# A nanobody against the Fe-S cluster assembly protein HesB

A proline sits in a loop just past a helix of HesB, an Fe-S cluster assembly protein from Propionibacteriales. Its rigid ring marks one side of the site studied here, which continues across the helix to neighbouring strands.

Target sequence: MLALTENVTEIVKHLTDEVPAVAGIRIATEPDGQSLSVSPADQAAPTDQVIEQDGATVYVDESATALLDDKVLDGGVDAEGNIEFALGQQA

Starting nanobody sequence: QVQLQESGGGLVQAGGSLRLSCAASGRTSGIFEMAWFRQTPGKEREFVAAIDLGDGRTLYADSVKGRLTISRGNAKNTVSLQMNVLKPDDTAVYYCAAWKSEGMGLKRYWGQGTQVTVSS

This is the structural model for those sequences.
């Protein structure tokens, strides 16, 4: 199961506080099947894996579940307020 | 790259109304939220209102509830802020903002701002 850093849980909580109709973020594969994308989400799709941690919600699209099972999601916010997520390996 | 352009600012008497508009142009695919912020000299930028561009849900700062209304405009990626019963405390530069999804990132864009001045 995808693990979340504290950076990610804080980013997601902040986003849901400031953006209407956003309950969390959703991770899916891009059409090329090799890249991942993050988008806002207001609810889980029927086949999503739902991860709730420290008041943050991350939805993993069915297409990405196996790819992310052994990963850690990390993230950061730059000085302009932009958010970037990145993947690492679980220990 | 996204450009945001505000319009509709000006001088108005207390109790009056103004309507601000903001249009996004450039690489606008992936914009999911647009918002208004405001700033007075010497203070940090303050959230005013936001709207989800997909379903139209809104969020307002407590200080403006019932007086200011954000809505989606007729053109794609356009929002407006209807400002009613204006008070001198509403005097500020009003900035349009947008959130855009870009791969594994979420990026924030800002307009240049439009001045709103409410005289007593």
């Amino acid at each position: 199961m995808l693990a979340l850093t504290e950076n990610v849980t804080e980013i997601v909580k902040h986003l849901t506080d400031e953006v209407p109709a956003v309950a969390g973020i959703r991770i899916a594969t891009e059409p090329d099947g090799q890249s991942l994308s993050v988008s806002p989400a207001d609810q889980a799709a029927p086949t999503d894996q739902v991860i709730e941690q420290d008041g943050a919600t991350v939805y993993v699209d069915e297409s990405a579940t196996a790819l992310l099972d052994d990963k850690v999601l990390d993230g950061g916010v730059d000085a302009e307020g932009n958010i970037e997520f990145a993947l690492g390996q679980q220990a | 790259q996204v450009q945001l352009q505000e319009s509709g600012g000006g001088l108005v008497q207390a109790g009056g109304s103004l309507r601000l508009s903001c249009a996004a142009s450039g690489r606008t695919s992936g914009i999911f939220e647009m918002a208004w912020f405001r700033q007075t000299p010497g203070k940090e930028r303050e959230f005013v209102a936001a709207i989800d561009l997909g379903d139209g849900r809104t969020l307002y700062a407590d200080s403006v509830k019932g007086r200011l209304t954000i809505s989606r405009g007729n053109a794609k990626n356009t929002v407006s802020l209807q400002m009613n019963v204006l008070k001198p405390d509403d005097t500020a530069v009003y900035y349009c903002a947008a959130w855009k999804s870009e791969g594994m990132g979420l990026k924030r864009y800002w307009g240049q701002g439009t001045q709103v001045t409410v005289s007593s």

Every structure and binding outcome below comes from computation, and none has been measured. Numbering runs sequentially along each chain, without an antibody numbering scheme.

That proline is the target's Pro20. The binder's CDR1 and CDR2 gather around its loop, while CDR3 makes backbone hydrogen bonds to the target's strands at Val38, Ile83 and Phe85. Each set of replacements is made on the working design, the best so far, and compared with it.

## Design 1: D55L and R57S

In CDR2, Asp55 lies near the like-charged target Asp42, while Arg57 forms a salt bridge with Asp42 and rests on Ala21. Once both replacements are introduced, the binder is predicted to be neither tighter nor weaker, so the working design stands.

Leu55 only grazes the target, and Ser57 meets target Pro20. Removing a repulsion and an attraction together may cancel out.

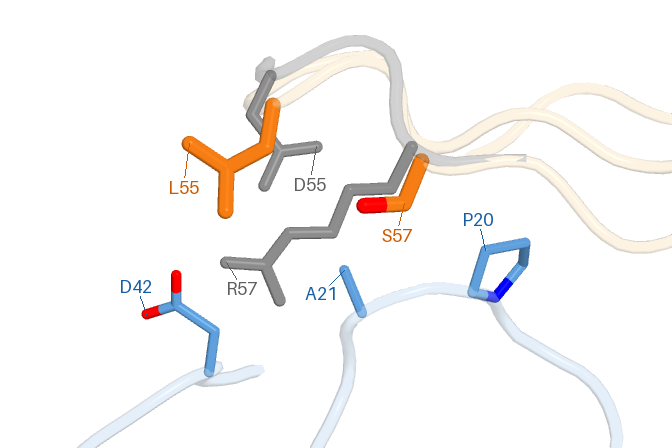
R57S and D55L near target Pro20, Ala21 and Asp42, with old side chains gray, new ones orange and target residues blue. In every panel, a dashed line is a polar contact in that particular model; the discussion ignores those that don't recur across predictions.

## Design 2: D55T, G103L and L106I

Besides Asp55, this changes two CDR3 residues. Gly103 pairs its backbone with target Val38, and Leu106 pairs with Ile83 while packing against it and Leu15. In the model, these replacements strongly disfavor binding and are dropped.

No reliable pose emerges, so contacts cannot tell us which replacement is responsible.

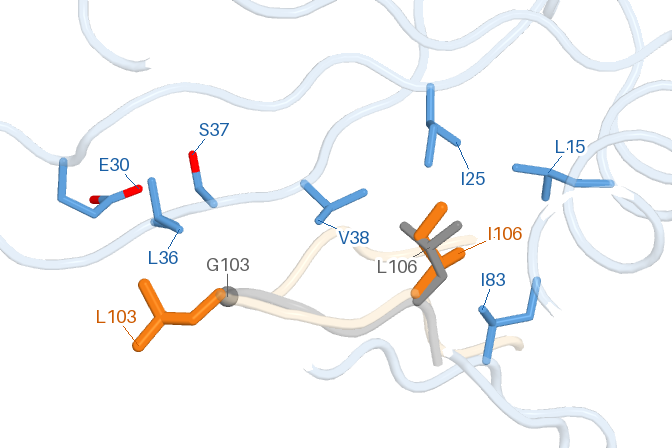
L106I and G103L with target Leu15, Val38 and Ile83.

## Design 3: L106F

Here Leu106 alone changes, at its contact with target Leu15 and Ile83. For the binder carrying L106F, predicted association is favored over the working design, and the replacement is kept.

Phe106 preserves the backbone bond and both contacts, and also reaches target Ile25, Val38, Ser39, Pro40 and Phe85. The larger ring probably fills a hydrophobic pocket that leucine leaves partly empty.

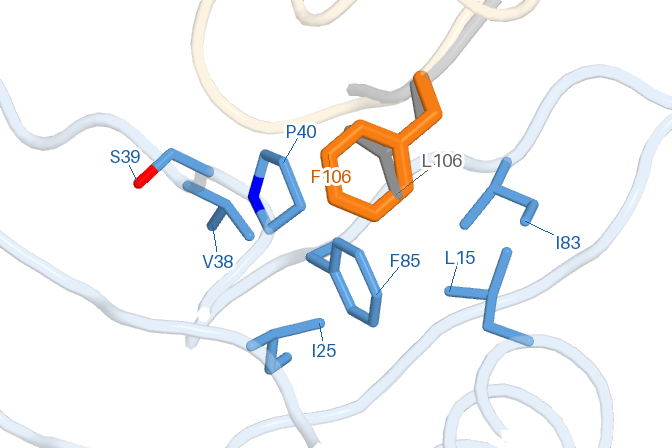
L106F among target Leu15, Ile25, Val38, Pro40, Ile83 and Phe85.

## Design 4: W99I and F106N

The binder's Trp99 lies against target Leu15 and Ile83, beside the pocket holding Phe106. Introducing these replacements is expected to lower binding sharply, and neither is retained.

The model cannot place this binder with confidence. Losing both aromatic rings, and offering a polar amide to a greasy pocket, plausibly removes much of the interface's core.

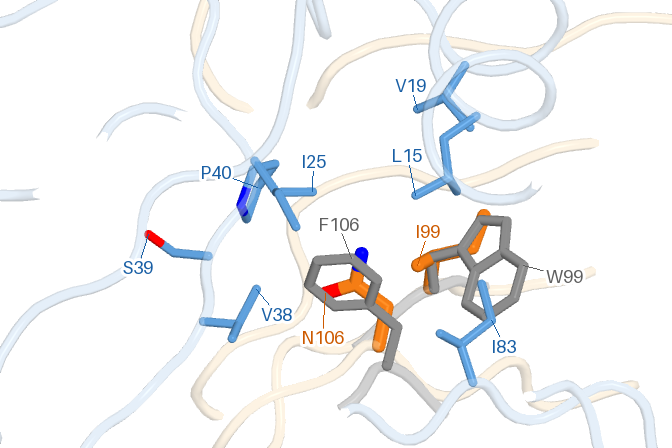
F106N and W99I, overlaid on the earlier pose, with target Leu15, Val38 and Ile83.

## Design 5: E33S, R57E and K107Y

The binder's Glu33 touches target Val19, and Arg57 contacts Ala21 and bridges to Asp42. Lys107 rests on target Asn82 and forms a salt bridge with Glu84. This variant is predicted to enhance affinity and becomes the working design.

Ser33 only brushes the proline loop. Glu57 lies on target Pro20 and Ala21 and hydrogen-bonds to the Ala21 backbone, while Tyr107 packs against Asn82 and Glu84 and hydrogen-bonds to the latter. The new contacts may outweigh the lost salt bridges, but no single replacement can take the credit.

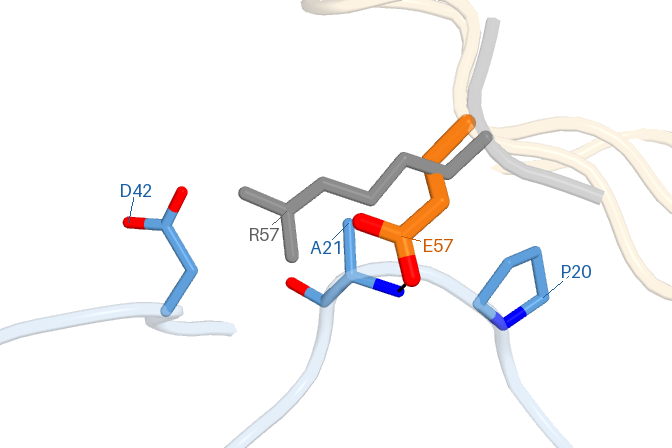
R57E beside target Pro20, Ala21 and Asp42.

## Design 6: S101A and F106I

The binder's Ser101 skims target Val38, Ser39 and Pro40, while Phe106 fills the pocket. With both replaced, the modelled binder becomes weaker, and the working design is unchanged.

Ala101 makes the same glancing contacts. Ile106 keeps its backbone bond but packs only against target Ile83, so the vacated pocket is the likelier cause.

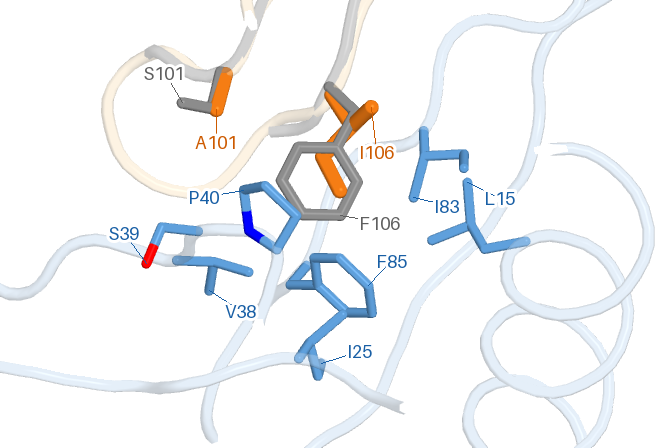
F106I and S101A with target Leu15, Val38, Ser39, Pro40 and Ile83.

## Design 7: F106I and Y107K

The same replacement of Phe106 now accompanies one at Tyr107, which contacts target Asn82 and Glu84. The pair is computed to disfavor binding and is set aside.

Ile106 again touches only target Ile83, and Lys107 keeps only Asn82. Isoleucine, shorter and branched near the backbone, seems unable to reach across the pocket.

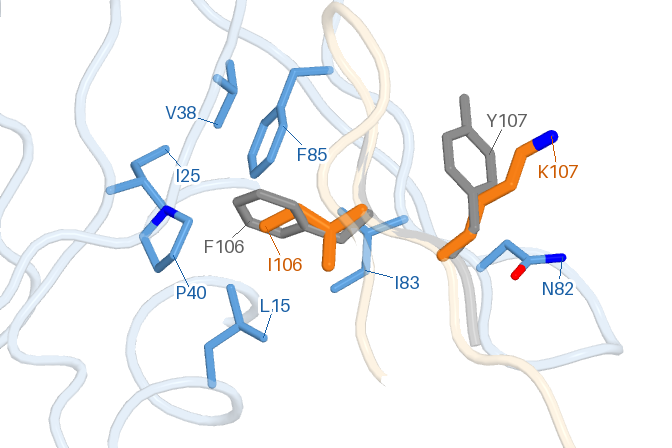
F106I and Y107K with target Leu15, Val38, Asn82, Ile83 and Phe85.

## Design 8: S29F and D52N

Ser29 in CDR1 has no lasting target contact, while Asp52 in CDR2 sits against target Pro20 and Ala21. With these replacements, predicted association is favored over the working design, and both are carried forward.

Phe29 also stays clear of the target. Asn52 hydrogen-bonds to the target's Pro20 backbone, and the binder's Phe32 gains contact with Leu15. An amide can donate to a backbone carbonyl where a charged aspartate cannot, which may explain the gain, although D52N is not tested alone.

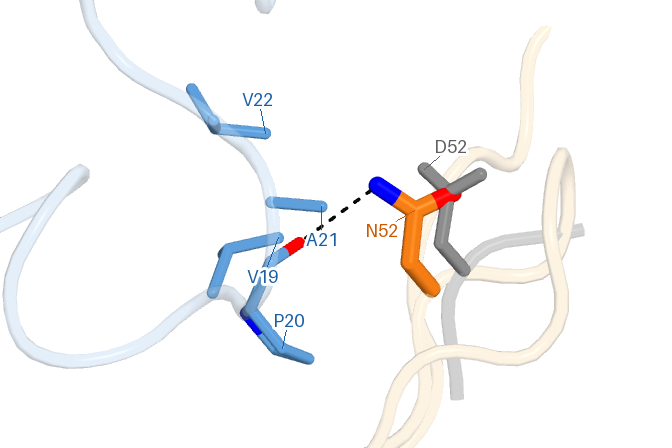
D52N beside target Val19, Pro20, Ala21 and Val22.

## Design 9: W99F and F106H

Trp99 now hydrogen-bonds to target Glu18 as well as covering Leu15 and Ile83, and Phe106 occupies the pocket. Introducing these replacements greatly lowers predicted binding, so they are discarded.

No dependable pose results. Both side chains remain aromatic, but phenylalanine lacks tryptophan's hydrogen-bond donor, and histidine may be too polar for the pocket.

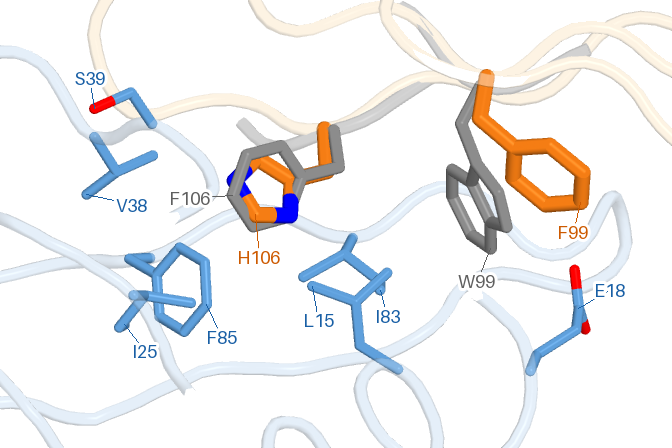
F106H and W99F, overlaid on the earlier pose, with target Leu15, Glu18 and Ile83.

## Design 10: M104G

The binder's Met104 lies across target Leu36, Ser37 and Val38 and pairs its backbone with Phe85. Variant M104G is predicted to preserve affinity, and the working design keeps methionine.

Gly104 loses the packing but retains the backbone bond, suggesting that the main chain does the useful work here.

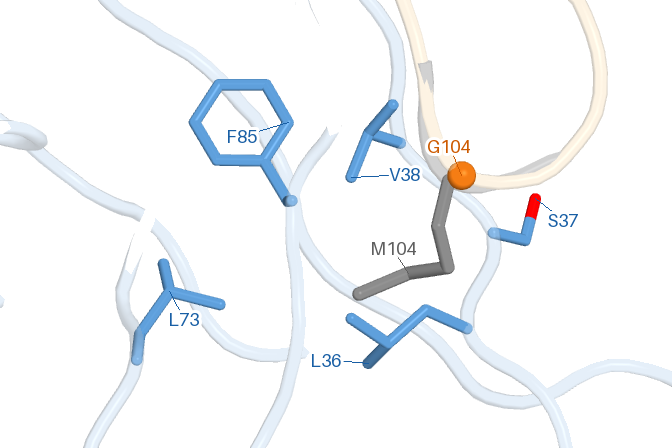
M104G with target Leu36, Ser37, Val38 and Phe85.

## Design 11: R108S

The binder's Arg108 forms a salt bridge with target Glu18 and a backbone hydrogen bond to Asn82. Once R108S is introduced, the binder is predicted to be much weaker, so arginine stays.

Ser108 makes neither interaction and merely grazes target Asn82. Since this is a lone replacement, it is good evidence that arginine's reach and charge help secure this end of CDR3.

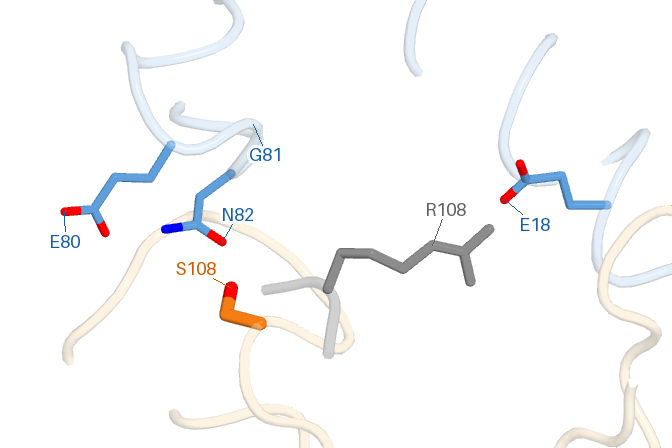
R108S with target Glu18, Glu80, Gly81 and Asn82.

## Design 12: F32L and N52W

The binder's Phe32 packs against target Leu15, Val19 and Pro40, and Asn52 bonds to the Pro20 backbone. In the prediction, these replacements heavily disfavor binding and are not kept.

The pose is too uncertain to read. Leucine may cover too little of the hydrophobic patch, or tryptophan may crowd the proline loop.

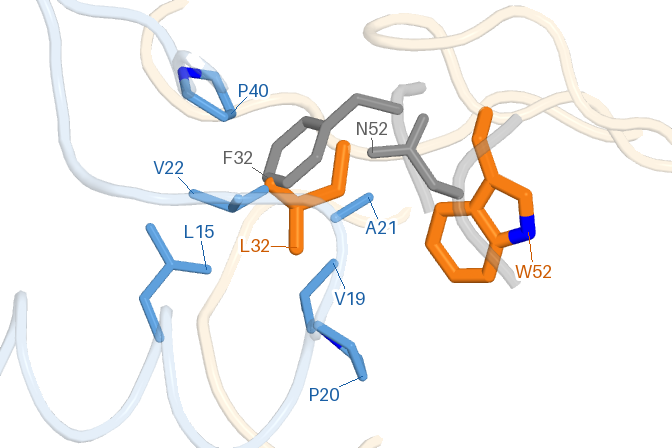
F32L and N52W with target Leu15, Val19, Pro20 and Pro40.

## Design 13: L59Y and G103S

The binder's Leu59 touches target Glu18 and Pro20, while Gly103 pairs with Val38. For the binder carrying this pair, computed association is strongly disfavored, and the working design stands.

Ser103 keeps the backbone bond. Tyr59 holds target Pro20 but not Glu18, and the binder's Asn52 loses its hydrogen bond. The bulkier tyrosine may disturb the fit around the proline loop.

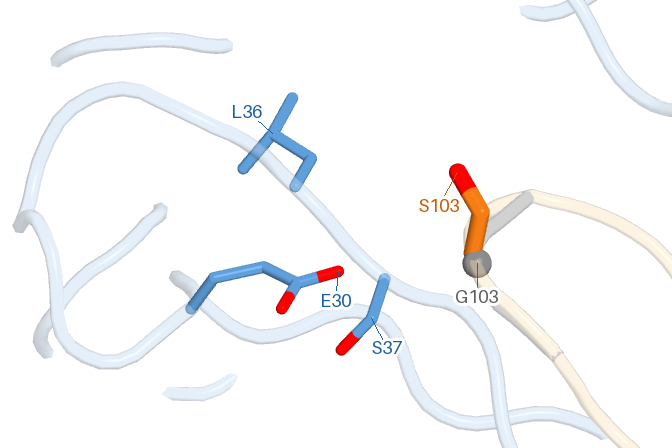
G103S near target Glu30, Leu36 and Ser37.

## Design 14: G103Y

Gly103, with its backbone bond to target Val38, now changes alone. Introducing G103Y is expected to leave binding intact, and it is not adopted.

Tyr103 keeps the bond and adds contact with target Glu30. There appears to be room here, so crowding at position 103 is an unlikely explanation for designs 2 and 13.

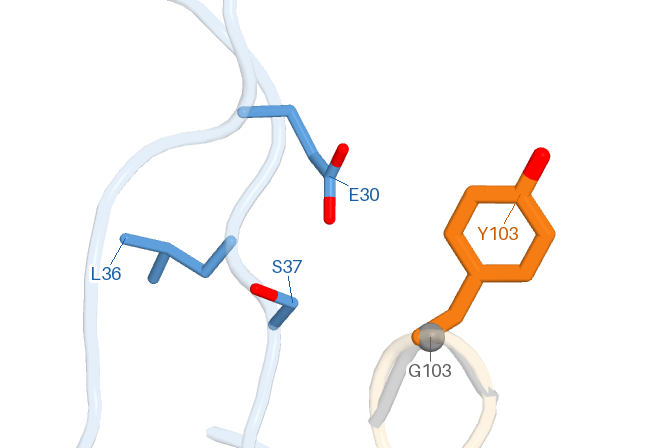
G103Y near target Glu30, Leu36 and Ser37.

## Design 15: M104Y and G105L

The binder's Met104 covers target Leu36 to Val38, and Gly105 lightly touches Val38, Ile83 and Glu84. This variant is modelled as affinity-preserving, leaving the working design in place.

Tyr104 rests on target Leu36 and retains the backbone bond to Phe85, while Leu105 meets Glu84. A few neighbouring contacts lapse, perhaps offsetting the new packing.

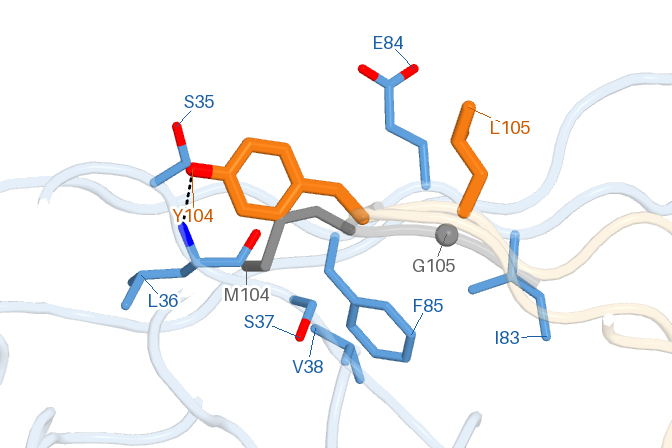
M104Y and G105L with target Leu36, Val38, Glu84 and Phe85.

## Design 16: L59Y and G105E

Leu59, against target Glu18 and Pro20, changes together with Gly105, near Glu84. With these replacements the predicted binder becomes far weaker, and both are dropped.

Glu105 puts a negative charge against target Glu84. Tyr59 shifts onto Pro20 and Ala21, and the binder's Phe32 loses Leu15 and Val19. Repulsion may contribute, as may L59Y, which this design shares with design 13.

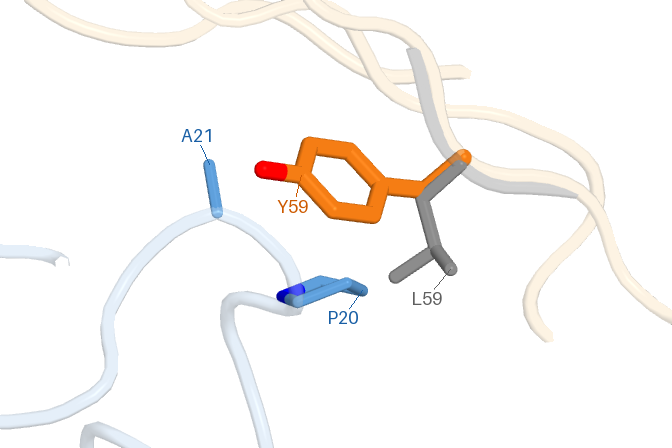
L59Y beside target Pro20 and Ala21, with the old binder laid onto the new pose.

## Design 17: Y107K

The binder's Tyr107 contacts target Asn82 and hydrogen-bonds to Glu84. On its own, Y107K has a neutral influence on predicted binding, and tyrosine remains.

Lys107 touches only target Asn82, so the Glu84 bond seems dispensable. This points to F106I as the main liability in design 7.

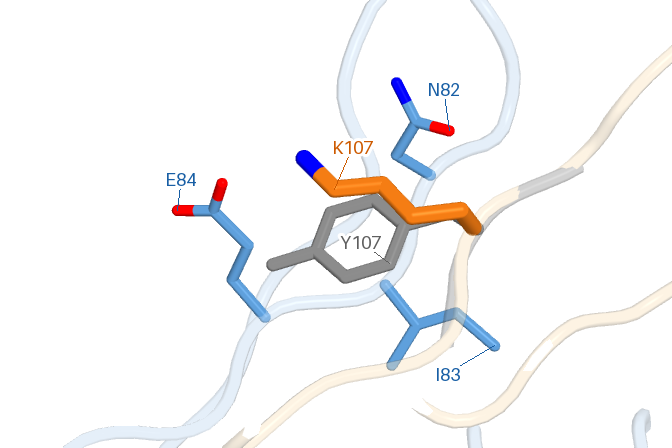
Y107K with target Asn82, Ile83 and Glu84.

## Design 18: A50H and F106Y

Ala50 in CDR2 just brushes target Glu18 and Pro20, while Phe106 fills the pocket. For this binder, modelled association falls far below that of the working design, which is retained.

His50 presses on target Val19, which the binder's Phe32 and Ser33 no longer hold. Tyr106 keeps target Leu15, Pro40 and Ile83 but loses the rest of the pocket. Its hydroxyl may be hard to bury, or histidine may displace CDR1.

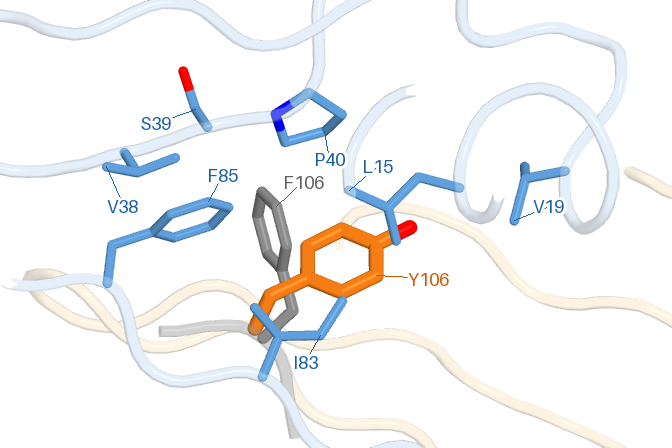
F106Y with target Leu15, Val38, Pro40, Ile83 and Phe85.

## Design 19: F32Y and F106R

The binder's Phe32 covers target Leu15, Val19 and Pro40, next to the pocket around Phe106. Introducing these replacements is predicted to lower binding steeply, and neither is kept.

No trustworthy pose is found. Burying arginine's charge would be costly, and the added hydroxyl at position 32 may also be unwelcome.

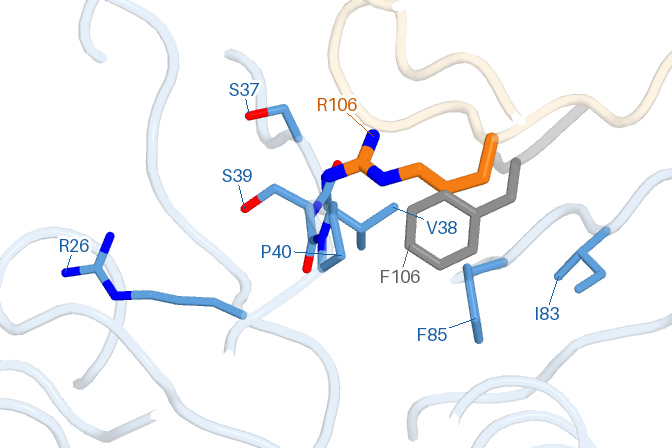
F106R, overlaid on the earlier pose, with target Val38, Pro40, Ile83 and Phe85.

## The final design

The best overall is design 8, carrying S29F, E33S, D52N, R57E, L106F and K107Y. It is predicted to bind far better than the starting nanobody, with a confidently modelled interface.

Final sequence: QVQLQESGGGLVQAGGSLRLSCAASGRTFGIFSMAWFRQTPGKEREFVAAINLGDGETLYADSVKGRLTISRGNAKNTVSLQMNVLKPDDTAVYYCAAWKSEGMGFYRYWGQGTQVTVSS

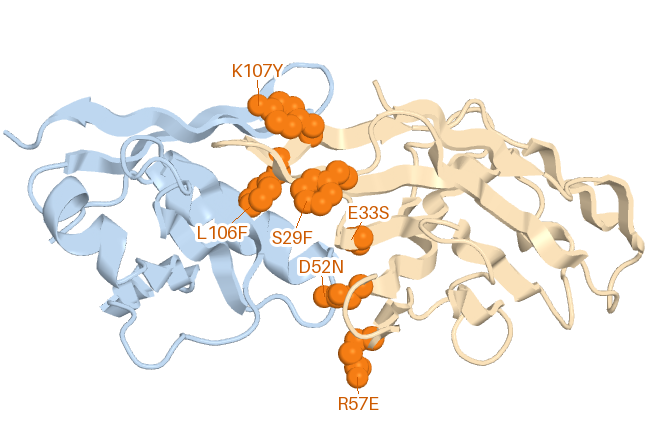
The final complex, with the target pale blue, the binder pale orange and side chains that differ from the start as orange spheres.

## What this target wants

The predictions favor a large, nonpolar ring at binder position 106, filling the pocket lined by target Leu15, Ile25, Val38, Pro40, Ile83 and Phe85. Phenylalanine outperforms leucine, and every design with another residue there fares worse. They also favor Arg108, reaching target Glu18. The binder's Trp99 and Phe32 extend the hydrophobic cover and look worth keeping, although neither is replaced alone.

Around target Pro20, the predictions favor the combination of Ser33, Asn52, Glu57 and Leu59 in the binder, with position 52 supplying a hydrogen-bond donor. Binder positions 103 and 104 seem to matter chiefly for backbone pairing and tolerate very different side chains, while 107 accepts tyrosine or lysine.

The changes to avoid are smaller or polar side chains at 106 and loss of arginine at 108. On evidence from combined replacements only, the predictions also discourage added bulk at binder positions 50, 52 and 59, and a negative charge at 105 facing target Glu84.